Engineer: The target is a Cupin 2 conserved barrel domain-containing protein from Cyanophyceae, and the binder is a nanobody, numbered sequentially along its chain.

Target sequence: MVQTTAIDRPFHLQLLLFNPASEQVINFEIVEYTHGQQTLYQQNVMSLGAKTELIEICDEKDVTIAVLEGYGSLTLNQEIIPLEPGRFIFIPAQMSYTLQTQTSLVFLLSRCESNLGLPEKAWAITL

Starting nanobody: EVQLVESGGGVVQPGGSLRLSCVASRIPVEYFKMAWYRQTPGNQRDWLATIASNGRTNYADSVKGRFTVSRDNAKNTVYLQMNSLRPEDTALYYCRDETILYWGQGTLVTVSS

Backbone model:
Amino acid sequence: MVQTTAIDRPFHLQLLLFNPASEQVINFEIVEYTHGQQTLYQQNVMSLGAKTELIEICDEKDVTIAVLEGYGSLTLNQEIIPLEPGRFIFIPAQMSYTLQTQTSLVFLLSRCESNLGLPEKAWAITL
Amino acid sequence: EVQLVESGGGVVQPGGSLRLSCVASRIPVEYFKMAWYRQTPGNQRDWLATIASNGRTNYADSVKGRFTVSRDNAKNTVYLQMNSLRPEDTALYYCRDETILYWGQGTLVTVSS
């Protein structure tokens, strides 16, 4: 079964997404694609307050992060990648990362079932 | 720092009930898909129940009809009501957010006669 989020966006959630308190993590699910009970794809708008840390996140799915607003850093395999508007990062399944915000940070987080579960290389690009 | 703290575990007789709590910090549970898992020694963590941000719930077949997941947004807490407990429900129970994948430390449930 495929489920999608319609265009209906409650006003109060929009206010929360753009005004997170320091160290808060706010989430809005844009879409989730499932087959049975298994999530195949999930995309969320994440809004993090300043000085927020997401420490050693390890996802079973491939992760894509696209920064929309704000500044921070992402640590991946001991490499520190600056986060800034337009930064796009791919993180293969099973690869741990740490995300730290300097300012409030808004980004798209996509989680996609990985091909065969084999690790691939992470990469980043700025658009 | 994002934290999930489980509580409410303990020892109960077969057929008994327990309610587990998961208090979240820094994430409003209302806007996150939250889940309960359990783990027995030597085994992987098994998914039990999920409550989505819109309030929709799903359950594993092994607990459907006996366990109920719910939440109290004002207390920023997710609950797992466990009824008709069986010895095979003995495990360490965890809550997890299903977006950024933080785990709690777990709370032990022992079902023994």

Analyst: Every structure and every judgment about binding here comes from prediction, not measurement.

Engineer: The first candidate is Y102D, in CDR3. The tyrosine rests against the target's L54 and I57 and hydrogen-bonds to the backbone of I55. What happens?

Analyst: It ranks far lower than the starting design, and the model cannot place the nanobody with confidence. Aspartate probably fails to cover those hydrophobic side chains and brings a charge to a greasy patch. Tyrosine stays.

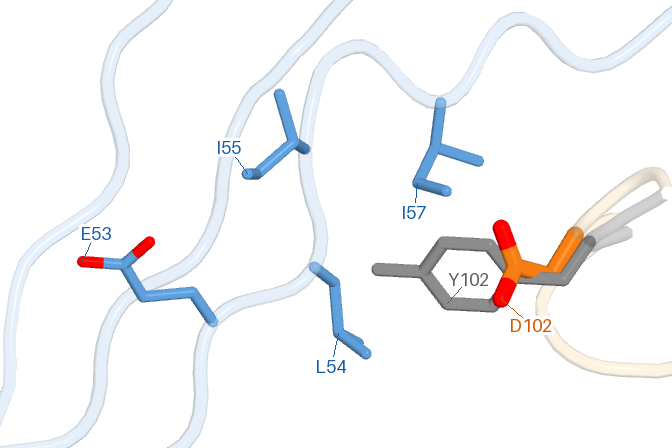
Y102D near target L54, I55 and I57, with the old side chain gray, the new one orange and the target's residues blue. The close-ups each come from a single predicted structure, whose polar contacts are dashed; only those that persist from model to model count as bonds in the text.

Engineer: What about I100F, next in the same loop? The isoleucine sits against the target's L54.

Analyst: Predicted affinity falls steeply, and no reliable binding arrangement emerges. Both residues are hydrophobic, so shape is the likely problem: a broad, rigid ring may not fit where isoleucine does.

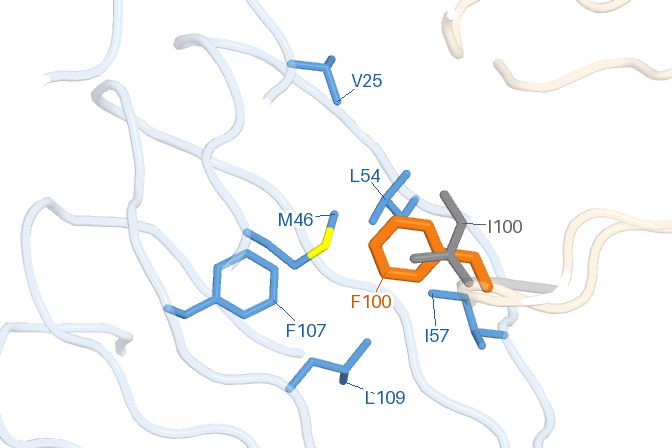
I100F with target V25, M46, L54 and F107.

Engineer: In CDR1, the binder's R26 lies against the target's E23, forms a salt bridge with it, and makes a backbone-to-backbone hydrogen bond with V25. How does R26F fare?

Analyst: It ranks about level, so the starting design remains the best design so far. Phenylalanine loses the salt bridge but still leans on E23 and keeps the backbone bond. The charge pairing seems dispensable.

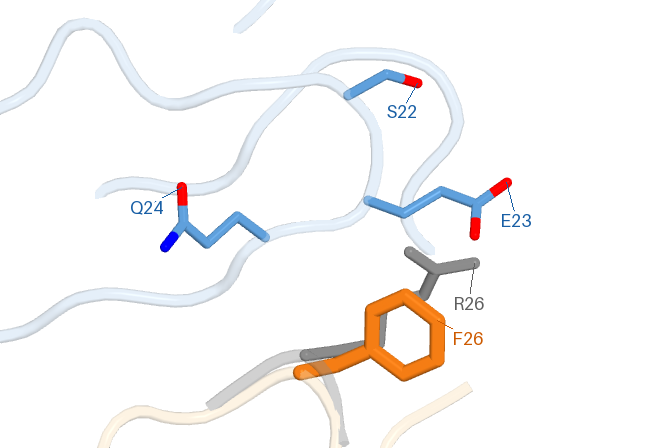
R26F beside target S22, E23 and Q24.

Engineer: The binder's F32, also in CDR1, touches the target's V25, I26, N27 and M46. What does F32L do?

Analyst: It is predicted to destabilize the complex severely, leaving the docking uncertain. Leucine may sit poorly in the space the ring occupies; being hydrophobic is apparently not enough. The substitution is dropped.

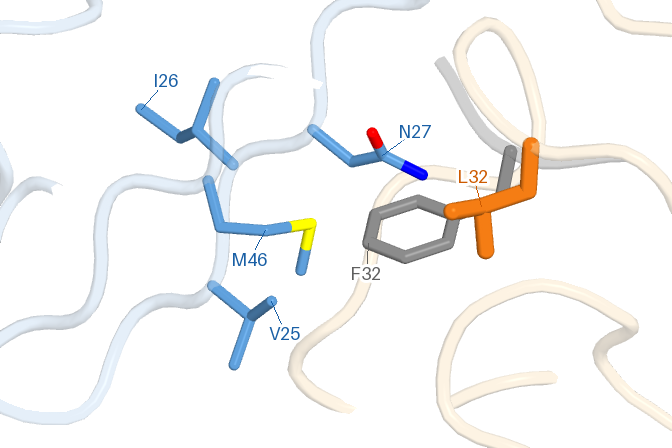
F32L among target V25, I26, N27 and M46.

Engineer: Suppose Y102E replaces the tyrosine that contacts the target's L54, I57 and I55 backbone.

Analyst: That candidate is less likely to bind, by the model, though the drop is smaller than with aspartate. Again there is no dependable placement. Glutamate's extra methylene may soften the mismatch, but it still presents an acid to a hydrophobic surface.

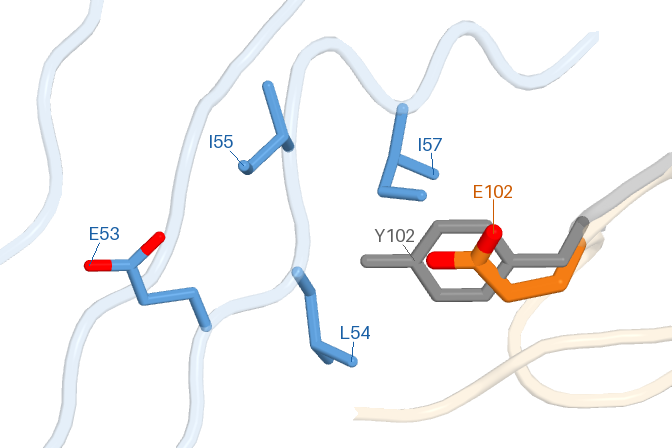
Y102E near target E53, L54, I55 and I57.

Engineer: In CDR3, L101 lies against the target's D59 and R111. What comes of L101S?

Analyst: Predicted affinity holds about steady, and we keep leucine. Serine retains D59, loses R111 and hydrogen-bonds to the target's C58 backbone. Elsewhere, the binder's V2 meets target L54, its R26 bonds to target T52, and its R96 approaches the like-charged target R111. The binder's P28 and F32 lose target I26, and Y102 loses its backbone bond. These gains and losses plausibly cancel.

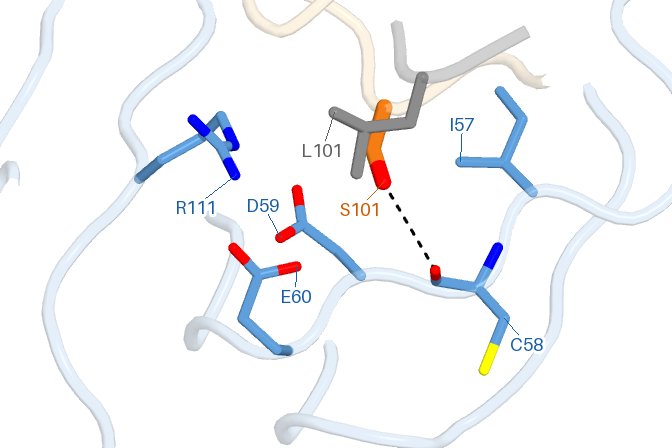
L101S with target C58, D59 and R111.

Engineer: And F32Q, replacing the ring that touches the target's V25, I26, N27 and M46?

Analyst: It is expected to enhance affinity and becomes the best design so far. Glutamine touches only N27, but hydrogen-bonds to it. Leucine's side chain cannot make that bond, which may explain their different results. Meanwhile, the binder's L101 trades target R111 for I57, its T99 loses target N44, and its Y102 loses target I57. A well-matched polar contact seems able to outweigh broader packing.

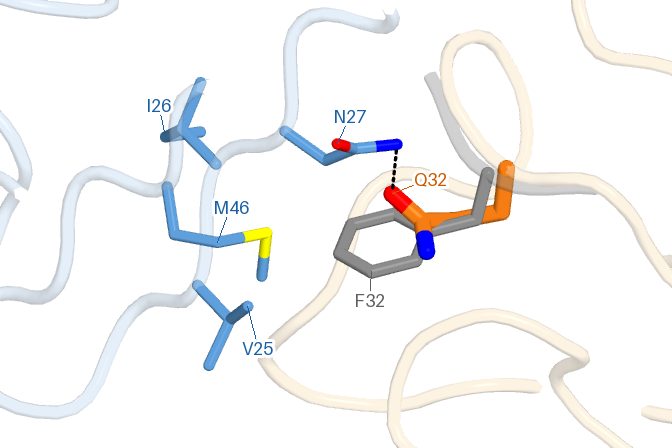
F32Q among target V25, I26, N27 and M46.

Engineer: With F32Q carried forward, Y102 touches the target's L54 and bonds to the I55 backbone. How does Y102D do now?

Analyst: It ranks far lower, with no trustworthy complex. Even without the I57 contact, the tyrosine appears to supply cover and reach that a short acid cannot.

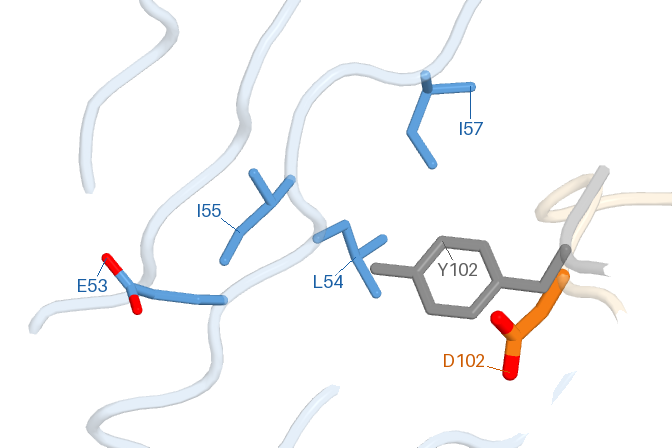
Y102D beside target L54, I55 and I57.

Engineer: The binder's R96, in CDR3, forms a salt bridge with the target's E60 in this design. What about R96Y?

Analyst: Predicted affinity falls, so arginine stays. The new tyrosine makes no consistent contact with the target. The binder's Y102 regains target I57, but that apparently does not repay the lost charge pairing.

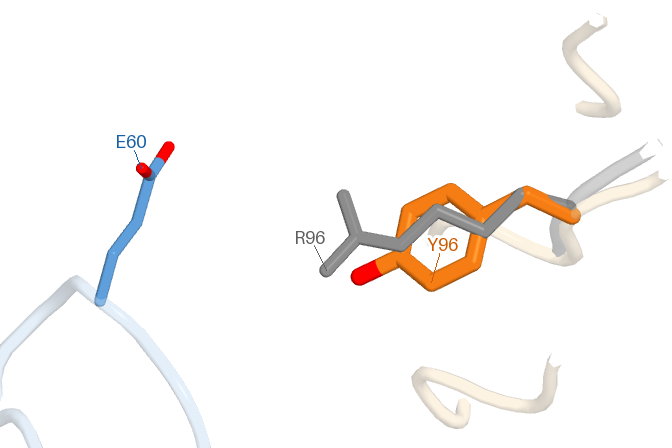
R96Y and target E60.

Engineer: The binder's L101 now contacts the target's I57 and D59. What does L101I change?

Analyst: It is predicted to stabilize the complex, and joins F32Q in the best design so far. Isoleucine contacts D59 and R111. The binder's V2 gains target L54 and its T99 recovers target N44, although its R96 comes close to the positive target R111. Branching nearer the backbone may hold the loop in a shape that seats its neighbours better.

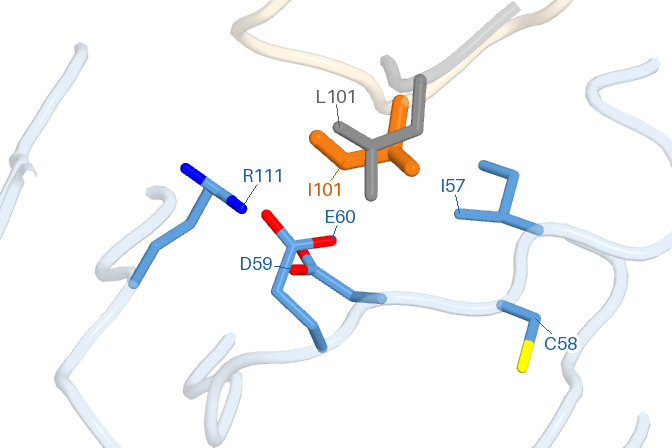
L101I with target I57, D59 and R111.

Engineer: On that design, take I100Y, where isoleucine rests on the target's L54.

Analyst: The candidate is much less likely to bind, by the model, which finds no convincing way to dock it. As with phenylalanine, the ring is probably too bulky.

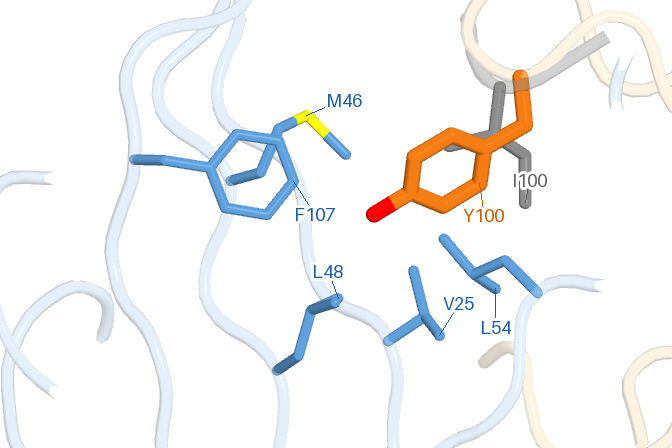
I100Y with target V25, M46, L54 and F107.

Engineer: The binder's K33, in CDR1, makes a salt bridge with the target's E32. How does K33L come out?

Analyst: It is expected to reduce affinity sharply. Leucine only grazes the target's E32 and Q42. Shorter and uncharged, it leaves the acid without its partner, which suggests this salt bridge matters far more than the one from the binder's R26. Lysine stays.

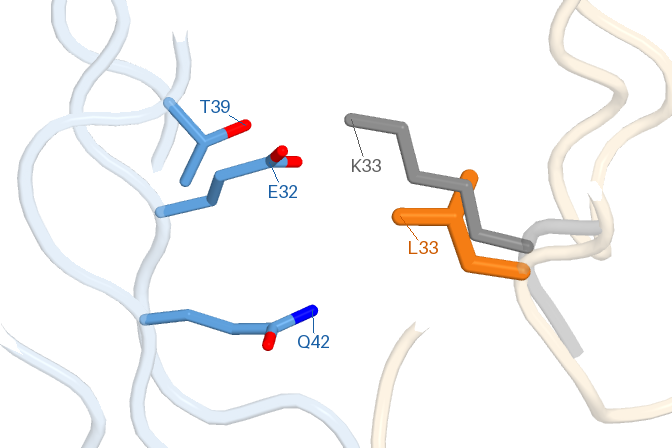
K33L near target E32, T39 and Q42.

Engineer: What about I101G, at the isoleucine lying against the target's D59 and R111?

Analyst: It ranks far lower, and its position on the target is unresolved. Small size alone is an unlikely explanation, since serine was tolerated in the starting design. Glycine offers neither packing nor a side-chain hydrogen bond, and may make the loop too flexible.

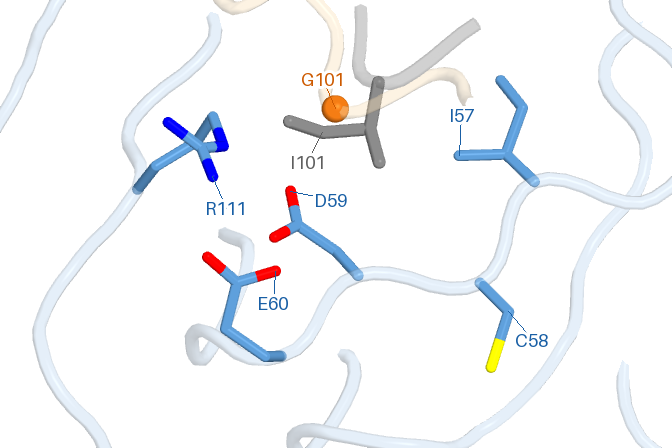
I101G with target C58, D59 and R111.

Engineer: Does I100F behave differently with F32Q and L101I present? The isoleucine still touches the target's L54.

Analyst: No, predicted affinity plunges and the docking is again unreliable. Those substitutions do not seem to make room for a ring.

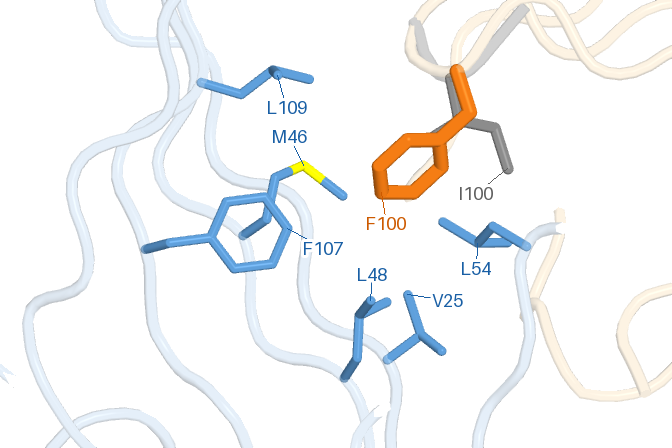
I100F with target V25, M46, L54 and L109.

Engineer: In CDR2, the binder's N58 just brushes the target's Q37. What does N58G do?

Analyst: It ranks higher, so the best design so far now carries F32Q, L101I and N58G. Glycine has no lasting contact with the target, and the contacts do not explain the gain. Extra backbone freedom is only a possibility.

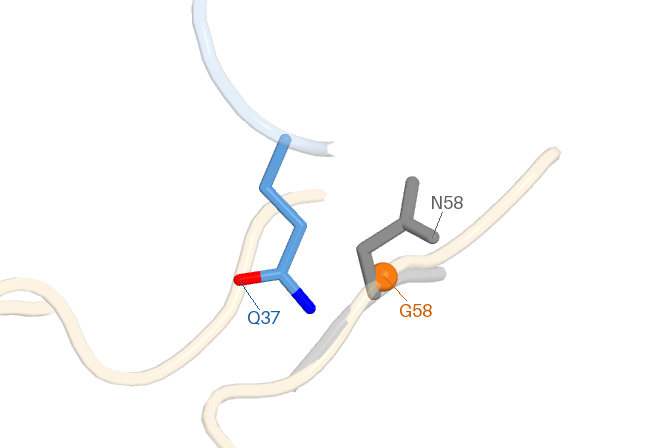
N58G and target Q37.

Engineer: In CDR1, Y31 hydrogen-bonds to the target's H12, packs against L13 and L16, and bonds through its backbone to N27. What follows from Y31F?

Analyst: Predicted affinity is essentially unchanged, and tyrosine is retained. Phenylalanine keeps only the backbone bond to N27, suggesting that the contacts with the target's helix add little.

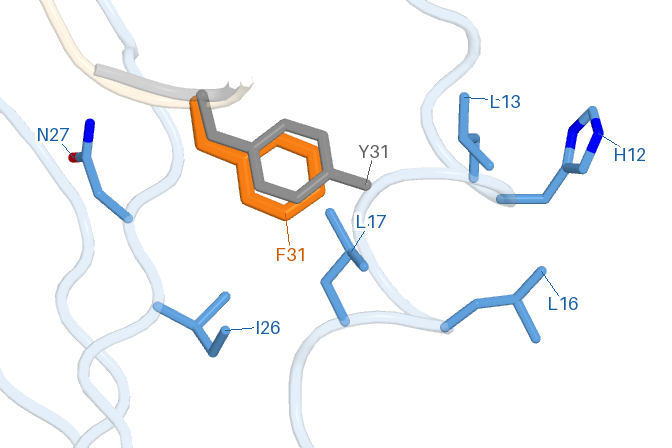
Y31F with target H12, L13, L16 and N27.

Engineer: And Y31N, removing the ring that meets the target's H12, L13 and L16?

Analyst: It too ranks about the same and is not carried forward. The backbone bond to target N27 survives, while the binder's T99 gains a hydrogen bond to target Q42 and its P28 loses target I26. This position seems to contribute mainly through its backbone.

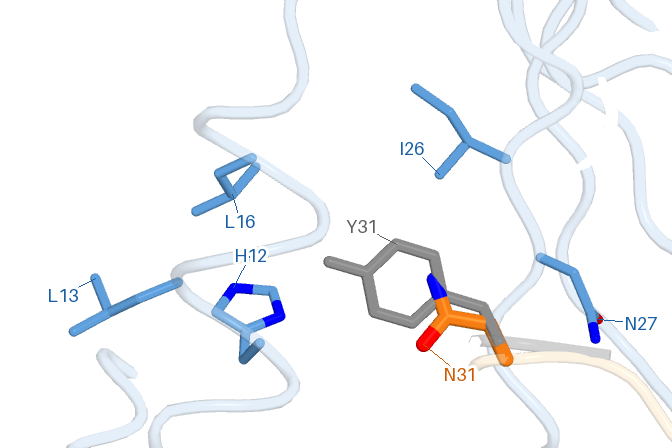
Y31N with target H12, L13, L16 and N27.

Engineer: How does I101H do, replacing the isoleucine against the target's D59 and R111?

Analyst: It is predicted to destabilize the complex greatly, and no credible arrangement appears. Polarity alone is probably not at fault, given serine. The flat ring may fit badly where the compact side chains sit.

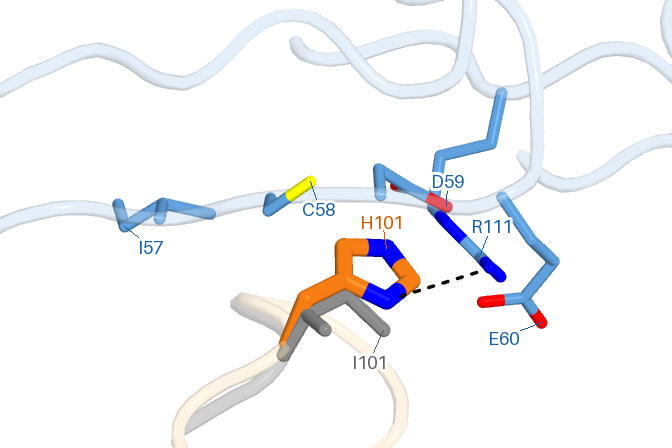
I101H with target I57, D59 and R111.

Engineer: With N58G in place, what about I100Y, again at the contact with the target's L54?

Analyst: It remains far less likely to bind, by the model, with no settled placement. Rings fare badly here in every background tried, consistent with a snug pocket.

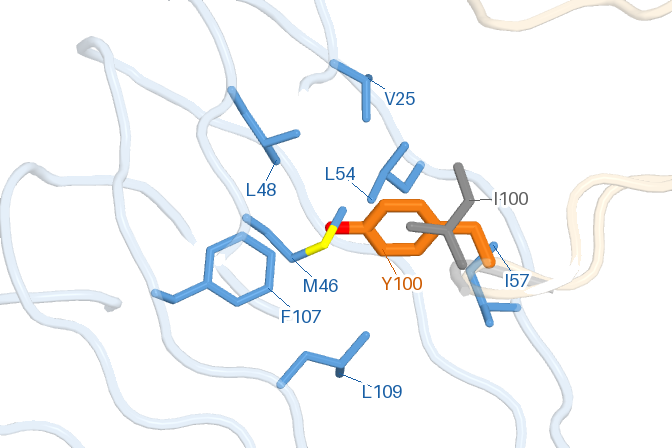
I100Y with target V25, M46, L54 and I57.

Engineer: Which design is best overall?

Analyst: The one with F32Q, N58G and L101I. It ranks far higher than the start, and its interface is predicted with confidence.

Final sequence: EVQLVESGGGVVQPGGSLRLSCVASRIPVEYQKMAWYRQTPGNQRDWLATIASNGRTGYADSVKGRFTVSRDNAKNTVYLQMNSLRPEDTALYYCRDETIIYWGQGTLVTVSS

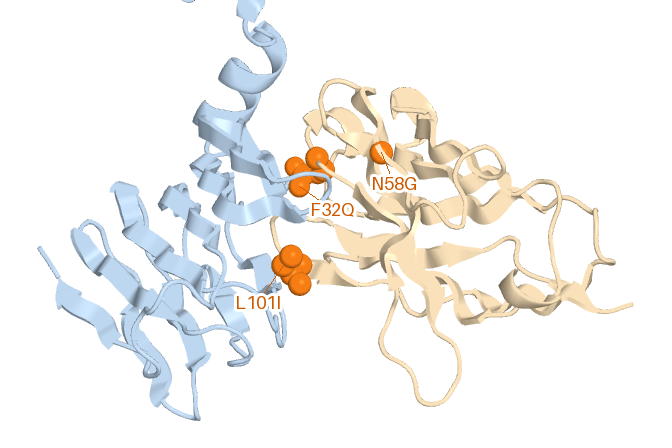
The whole final complex, with the target pale blue, the binder pale orange and the side chains that differ from the start as orange spheres.

Engineer: What does this target want from a binder?

Analyst: In CDR3, the predictions favor isoleucine at 100 and tyrosine at 102, covering the target's hydrophobic patch around L54 and I57, with the tyrosine also bonding to the I55 backbone. Between them, they favor isoleucine at 101, against target D59 and R111.

In CDR1, they favor glutamine at 32, hydrogen-bonded to target N27. They also favor keeping the binder's positive charges at K33 and R96, facing target E32 and E60. Binder positions 26 and 31 accept the side chains tried while keeping their backbone bonds, and glycine is preferred at 58 for unclear reasons.

On the binder, the predictions argue against aromatic rings at 100, acids at 102, glycine or histidine at 101, leucine at 32, and uncharged replacements at 33 or 96.